Researcher: A tryptophan on a helix, among other hydrophobic residues, marks this site on a putative membrane-associated progesterone receptor from Perkinsus marinus.

The target is: MTIPTKAGWTAAELSAYDGSNDTPILIGVKGKVYNVWTRPDFYGPGGGYHVFAGRDASRLLAKGILDEADDNGEELNKHELEQLDDWAQMFESKYPYVGTLAE

The starting nanobody, numbered sequentially along its chain, is: QVQLVESGGGLVQAGGSLRLSCAASGATFSSLSMTWFRQAPGKEREFVAAVRKIGGTTTYLPSVKGRFTISRDNAKNTVYLQMSSLKPEDTAVYYCGGTSSSLVFLRSAIQYWGQGTQVTVSS

Predicted complex (target, then binder):
């Protein structure tokens, strides 16, 4: 599936793209949005990483958590920011870029 | 080169408990994040749990959270998976993994694998 590149994806707009009802699956990472169409087994409904689908996943990826309830709300530390950078590189290398997150 | 050896698998009734161990040798254990993955027949190997390097932050697959606990003992170069409230769906070969990468729940980021230990949960 393809989706046009767009600047300023809002949270409301992203939430429609979580793979439910065969929508594309979009994930926000470090200010950018990626289409993870090739891995619905990971990110689609029922997948182990579905928590990232249709949202800015930066905090979850930085903290390495798969359940929002585990997010303690604390500011990202230097180590967590470095982990986010590693995830951002992986997404950039593997999935189509489709725009930027709204501020 | 790192060698990982799992133990503690077996047959257990639903609702039961098992403790898996993974002994590491050949490298600096404290520089690795340690993981457990599992593979049921006919399925791809899936992430179960990770405990990060120094600091010990843990991550769990949502379906095992609250039932499984990962821990590590750096003095013994060993990682553990305490499994409780086991269900038939937990039946799989469990693999210990090690990585220096932050991407602990991606199979492709895991650098070292053990040979696996079978866990069978009967109803």
């Amino acid at each position: 599936m393809t989706i046009p590149t767009k600047a300023g994806w809002t949270a409301a707009e992203l939430s429609a793209y979580d793979g439910s009802n065969d929508t594309p699956i979009l994930i926000g990472v470090k200010g950018k949005v990626y289409n993870v169409w090739t891995r619905p087994d990971f990110y689609g409904p029922g997948g182990g990483y579905h928590v990232f689908a249709g949202r800015d996943a930066s905090r979850l990826l930085a903290k390495g958590i798969l359940d929002e309830a585990d997010d303690n709300g604390e500011e990202l530390n230097k180590h967590e920011l470095e982990q986010l950078d590693d995830w951002a590189q992986m997404f950039e290398s593997k999935y189509p870029y489709v725009g930027t997150l709204a501020e | 080169q790192v060698q990982l050896v799992e133990s503690g698998g077996g047959l257990v009734q639903a609702g039961g408990s098992l403790r898996l161990s993974c002994a590491a040798s050949g490298a600096t254990f404290s520089s690795l994040s340690m993981t457990w993955f599992r593979q049921a027949p006919g399925k791809e190997r899936e992430f179960v749990a990770a405990v990060r390097k120094i600091g010990g932050t843990t991550t769990y697959l949502p379906s095992v959270k609250g039932r499984f606990t990962i821990s590590r003992d750096n003095a013994k170069n060993t990682v553990y998976l305490q499994m409780s409230s086991l269900k038939p769906e937990d039946t799989a070969v469990y693999y210990c993994g090690g990585t220096s990468s932050s991407l602990v729940f991606l199979r492709s980021a895991i650098q070292y694998w053990g040979q696996g230990t079978q866990v069978t949960v009967s109803s």

How do they meet?

Modeller: All structures and outcomes here are computed, and no experiment backs them. That tryptophan is target W87, contacted by binder L103 and F105 in CDR3. Binder CDR2 lies beside target G64, while framework residues touch target L66 and form salt bridges.

Researcher: Is the candidate R52H/S102K/F105Y a favourable change for binding?

Modeller: No, it is predicted to be strongly unfavourable. In the parent, meaning the best design so far, R52 in CDR2 grazes target G64 and Q83, S102 in CDR3 hydrogen-bonds to target D86, and F105 sits among target Y49, F52, L66 and W87. The candidate has no reliable pose. A hydroxyl may suit that hydrophobic pocket poorly, but any of these substitutions could be responsible.

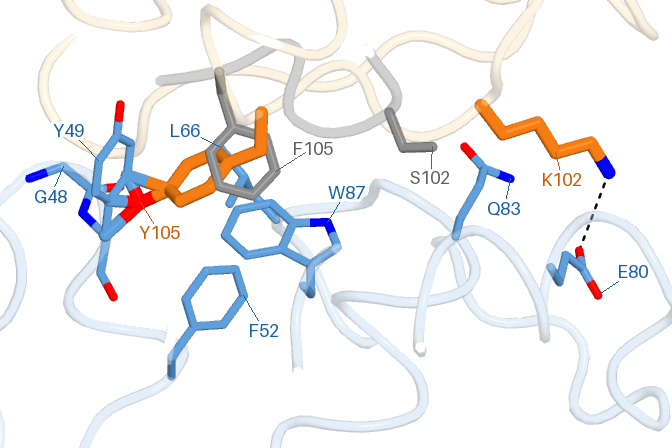
Binder F105Y and S102K near target Y49, F52, Q83 and W87, with old side chains gray, new ones orange and target residues blue. The close-ups each come from a single predicted structure, whose polar contacts are dashed; the text follows the consensus of the predictions, so the two can differ.

Researcher: What happens to affinity when T59S is introduced?

Modeller: Predicted affinity falls. Both residues hydrogen-bond from CDR2 to the backbone of target G64, but serine loses the contact with target L66. Threonine's methyl group probably supplies useful packing.

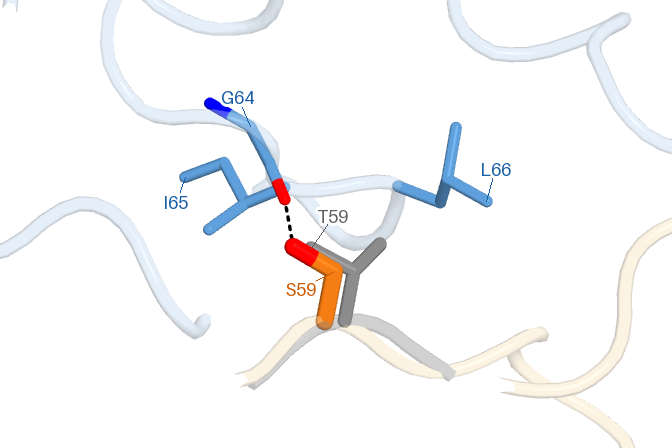
Binder T59S beside target G64, I65 and L66.

Researcher: Does F105D still hold onto the target as well as the parent?

Modeller: No, it is expected to hold on far less well, and it cannot be placed with confidence. Aspartate removes the ring from between target Y49, F52, L66 and W87, and burying a charge there is probably costly.

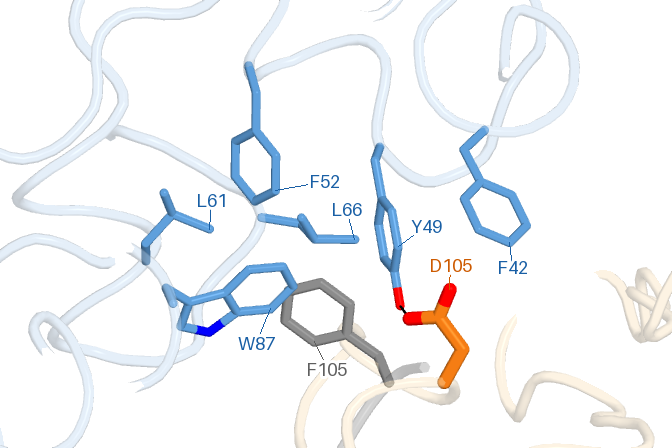
Binder F105D with target Y49, F52, L66 and W87.

Researcher: Tell me what R52E/T57I/S102D does to affinity.

Modeller: It lowers predicted affinity sharply, leaving no dependable pose. Binder R52 has only glancing contacts to lose, and T57 in CDR2 has no steady one. Aspartate at 102 could repel target D86, the serine's hydrogen-bond partner, though its effect is not isolated.

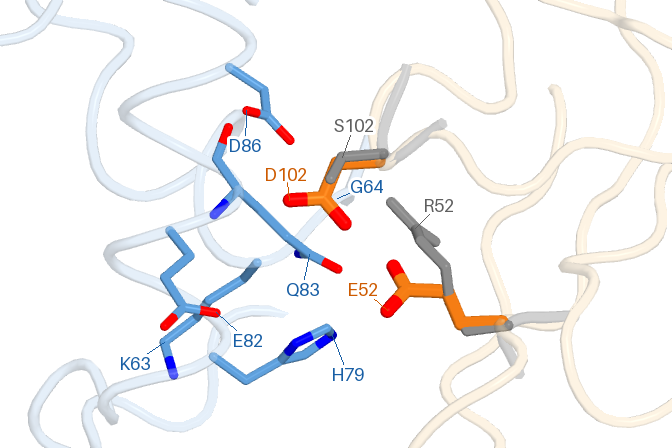
Binder S102D and R52E, laid onto the parent's pose, near target G64, Q83 and D86.

Researcher: Is S102D/L103Y worse at binding than the parent?

Modeller: Yes, it is modelled as far worse, with no trustworthy placement. The same repulsion may apply. Binder L103 also rests against target D86, W87 and M90, where tyrosine may be too bulky.

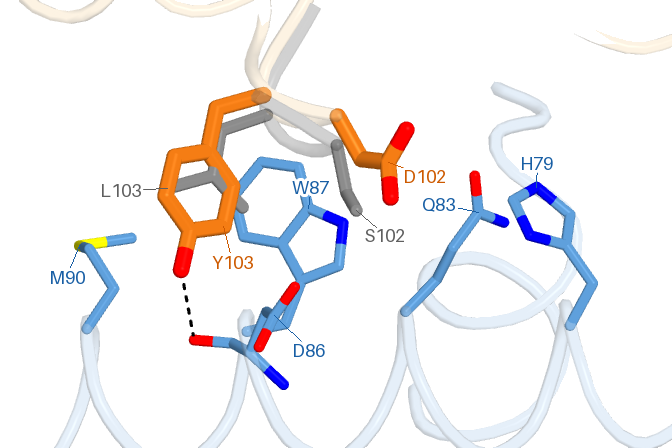
Binder S102D and L103Y with target Q83, D86, W87 and M90.

Researcher: What's the binding outcome of F105L?

Modeller: A large predicted improvement, and this becomes the parent. Leucine keeps the backbone hydrogen bond to target Y49 and still nestles against Y49, L66 and W87. Contact with target F52 drops out here, though it appears in other models of this design. The contacts alone don't explain the gain; perhaps a smaller, branched hydrophobe fits more comfortably than a flat ring.

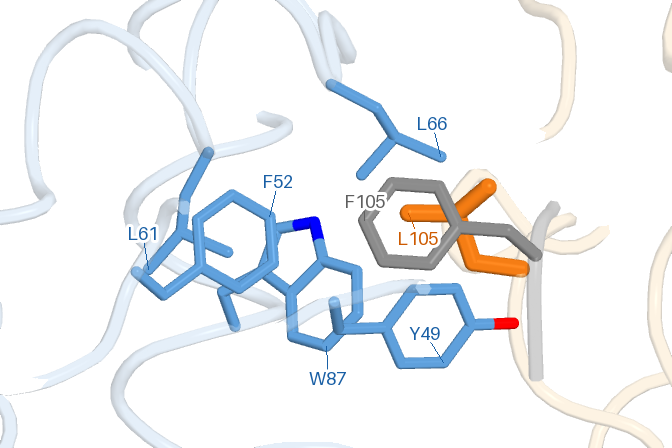
Binder F105L among target Y49, F52, L66 and W87.

Researcher: Is R52Y/S102T favourable?

Modeller: Yes, the prediction is favourable, and both substitutions carry forward. Where arginine only brushes the surface, binder Y52 lies against target G64 and hydrogen-bonds to its backbone. T102 keeps serine's contacts with target Q83 and D86. Binder T59 and P62 also move their packing from target L66 to G64 and G48, respectively. The new contacts suggest a role for tyrosine, but the credit cannot be divided.

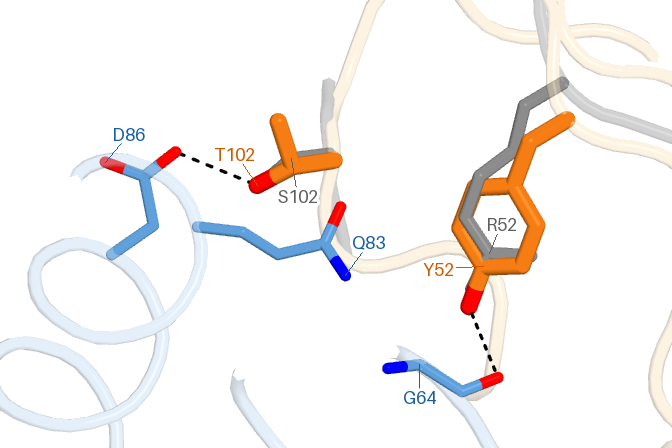
Binder S102T and R52Y with target G64, Q83 and D86.

Researcher: What happens to affinity with L105V/L106A?

Modeller: Computed affinity falls steeply. Binder V105 keeps its hold on target Y49 and touches G48, but no longer reaches F52, L66 or W87. Its CDR3 neighbour, now A106, trades target W87 and M90 for F42. The pose shifts, breaking the salt bridge from binder E44 to target R39. Shortening both leucines probably leaves the hydrophobic surface poorly filled.

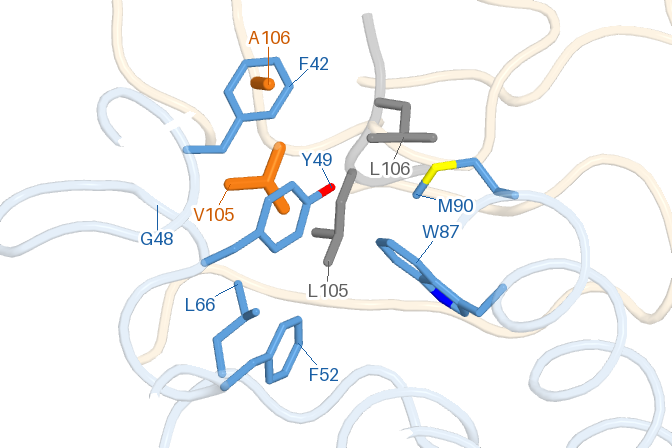
Binder L105V and L106A with target F42, Y49, L66, W87 and M90.

Researcher: Does I54T/L105V hold on as well as the parent?

Modeller: No, far less well by prediction, and no convincing pose emerges. I54 in CDR2 normally leans on target H79, and threonine is smaller and more polar. Valine at 105 again accompanies a large loss, suggesting that it is too short for the pocket, although it never appears alone.

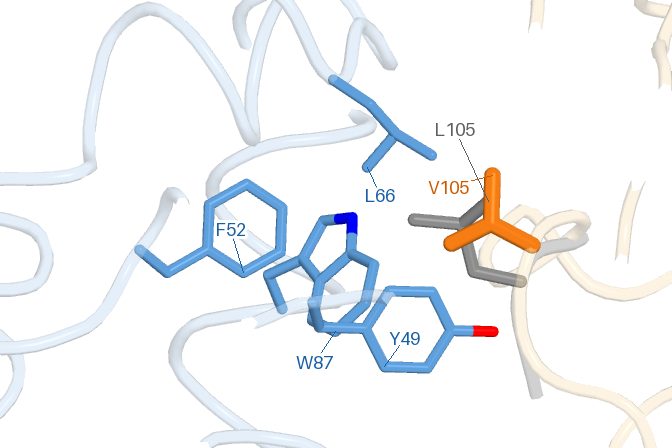
Binder L105V among target Y49, F52, L66 and W87.

Researcher: Tell me what T57R/T102W/S108E does to affinity.

Modeller: It raises predicted affinity, making this the new parent. Binder T57 only skims target K63 and I65, whereas R57 hydrogen-bonds to the K63 backbone and to Q83. W102 gives up the bond to target D86, but spreads its broad ring over H79, E82 and Q83 and hydrogen-bonds to E82. In CDR3, E108 forms a salt bridge with target K94, where serine has no steady partner. Binder Y52 also switches its hydrogen bond from target G64 to Q83. Any of these could contribute.

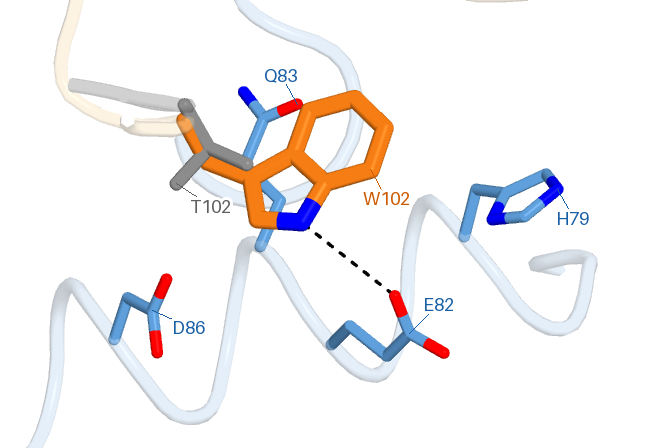
Binder T102W with target H79, E82, Q83 and D86.

Researcher: Is L105G worse at binding than this parent?

Modeller: Yes, it is predicted to be far worse, and its placement is uncertain. Glycine could still offer a backbone hydrogen bond to target Y49, but has no side chain to set against Y49, F52, L66 and W87. Filling this pocket appears essential.

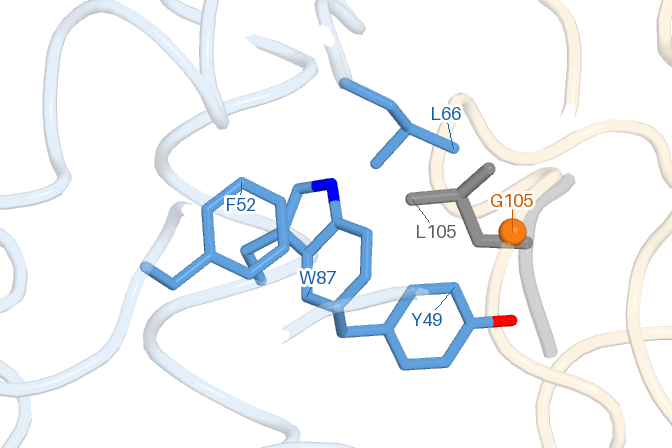
Binder L105G with target Y49, F52, L66 and W87.

Researcher: What's the binding outcome of I54V?

Modeller: No meaningful shift is predicted, so the parent keeps isoleucine. Valine still touches target H79, suggesting that the extra carbon adds little.

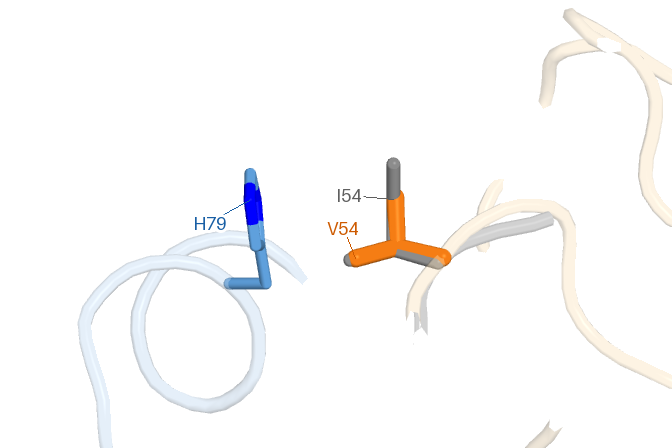
Binder I54V beside target H79.

Researcher: Is R57A a favourable change?

Modeller: It is predicted to be neutral, and R57 stays. Alanine loses the hydrogen bonds to target K63 and Q83, and binder W102 loses its bond to target E82, while binder Y52 regains its bond to target G64. That may compensate, or arginine's bonds may be worth little more than those it would make with water.

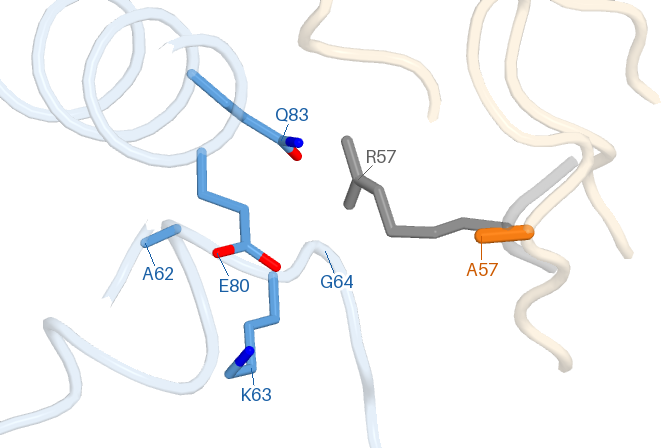
Binder R57A near target K63, G64 and Q83.

Researcher: What happens to affinity with Y52W/R57Y/L103P?

Modeller: Expected affinity drops sharply, with no credible pose. In the parent, Y52 and R57 both hydrogen-bond to target Q83, and L103 covers target D86, W87 and M90. Bulkier rings could crowd CDR2, and proline could distort CDR3, but these causes cannot be separated.

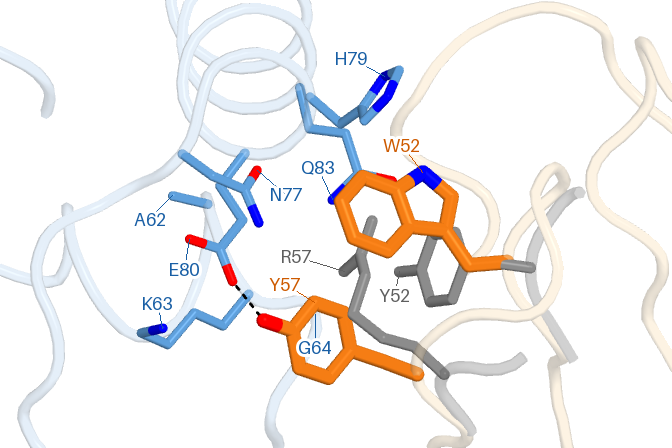
Binder Y52W and R57Y near target K63, G64, H79 and Q83.

Researcher: Does S31G/R57T/W102T hold on as well as the parent?

Modeller: No, it is modelled as holding on less well. Binder position 31 in CDR1 has no steady contact either way, and T57 gives up arginine's hydrogen bonds. T102 recovers the bond to target D86 but loses H79 and E82. Since alanine is tolerated at 57, losing the tryptophan is the likelier cause, though that is an inference.

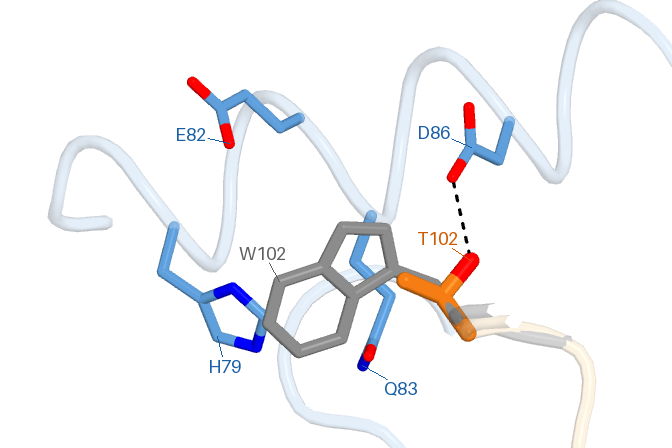
Binder W102T with target H79, E82, Q83 and D86.

Researcher: Tell me what Y52W/R57Y/L103H does to affinity.

Modeller: It greatly lowers computed affinity, and the binder cannot be reliably positioned. Histidine puts a polar ring where leucine meets target W87 and M90, which may be unfavourable. The loss needs no proline, then, but the shared Y52W/R57Y pair could also account for both results.

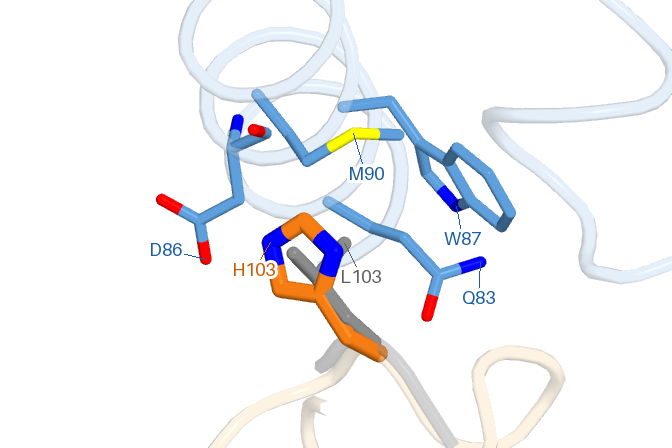
Binder L103H with target Q83, D86, W87 and M90.

Researcher: Is R57S worse at binding than the parent?

Modeller: No, it is predicted to be equivalent, and the parent stands. Serine loses the bonds to target K63 and Q83 and makes no lasting contact. Together with alanine, it suggests that arginine's hydrogen bonds are dispensable.

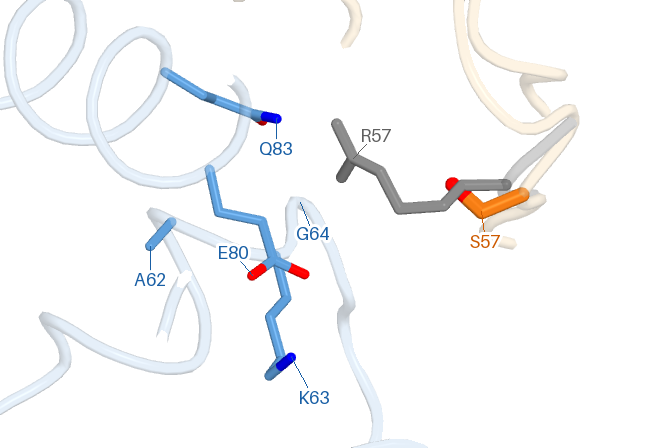
Binder R57S near target K63, G64 and Q83.

Researcher: Which design comes out best overall?

Modeller: The one carrying R52Y/T57R/S102W/F105L/S108E. It is predicted to bind far better than the start, with a confidently modelled interface.

Its sequence is: QVQLVESGGGLVQAGGSLRLSCAASGATFSSLSMTWFRQAPGKEREFVAAVYKIGGRTTYLPSVKGRFTISRDNAKNTVYLQMSSLKPEDTAVYYCGGTSSWLVLLREAIQYWGQGTQVTVSS

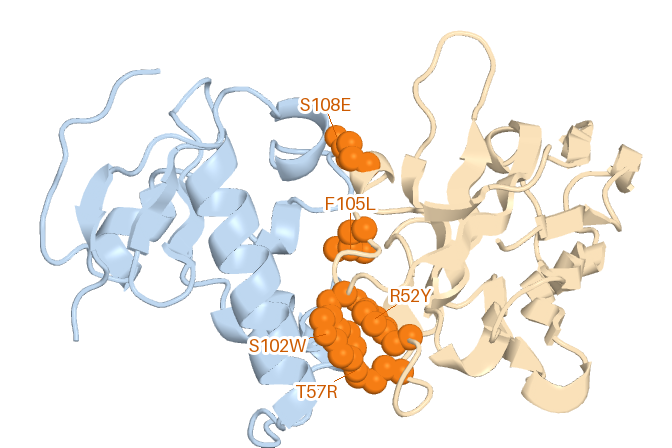
The whole final complex, with the target pale blue, the binder pale orange and side chains that differ from the start as orange spheres.

Researcher: What does this target want from a binder?

Modeller: The predictions favour a hydrophobic CDR3 core around target W87. The clearest preference is leucine at binder 105, in the pocket that W87 forms with Y49, F52 and L66. Leucines at binder 103 and 106 cover target W87 and M90, though neither is changed alone.

Around that core, the favoured combinations put tryptophan at 102 against target H79, E82 and Q83, tyrosine at 52 within hydrogen-bonding reach of target Q83 or G64, and glutamate at 108 opposite target K94. Threonine is preferred to serine at binder 59. Position 54 accepts isoleucine or valine, and 57 accepts arginine, alanine or serine. In the framework, E44 pairs with target R39, and K65 with target D67 and D70, but their worth is untested.

The predictions argue against aspartate or glycine at binder 105, and against returning to phenylalanine. Less certainly, because the substitutions come in groups, they disfavour valine or tyrosine at 105, a charge at 102, tyrosine, histidine or proline at 103, and alanine at 106.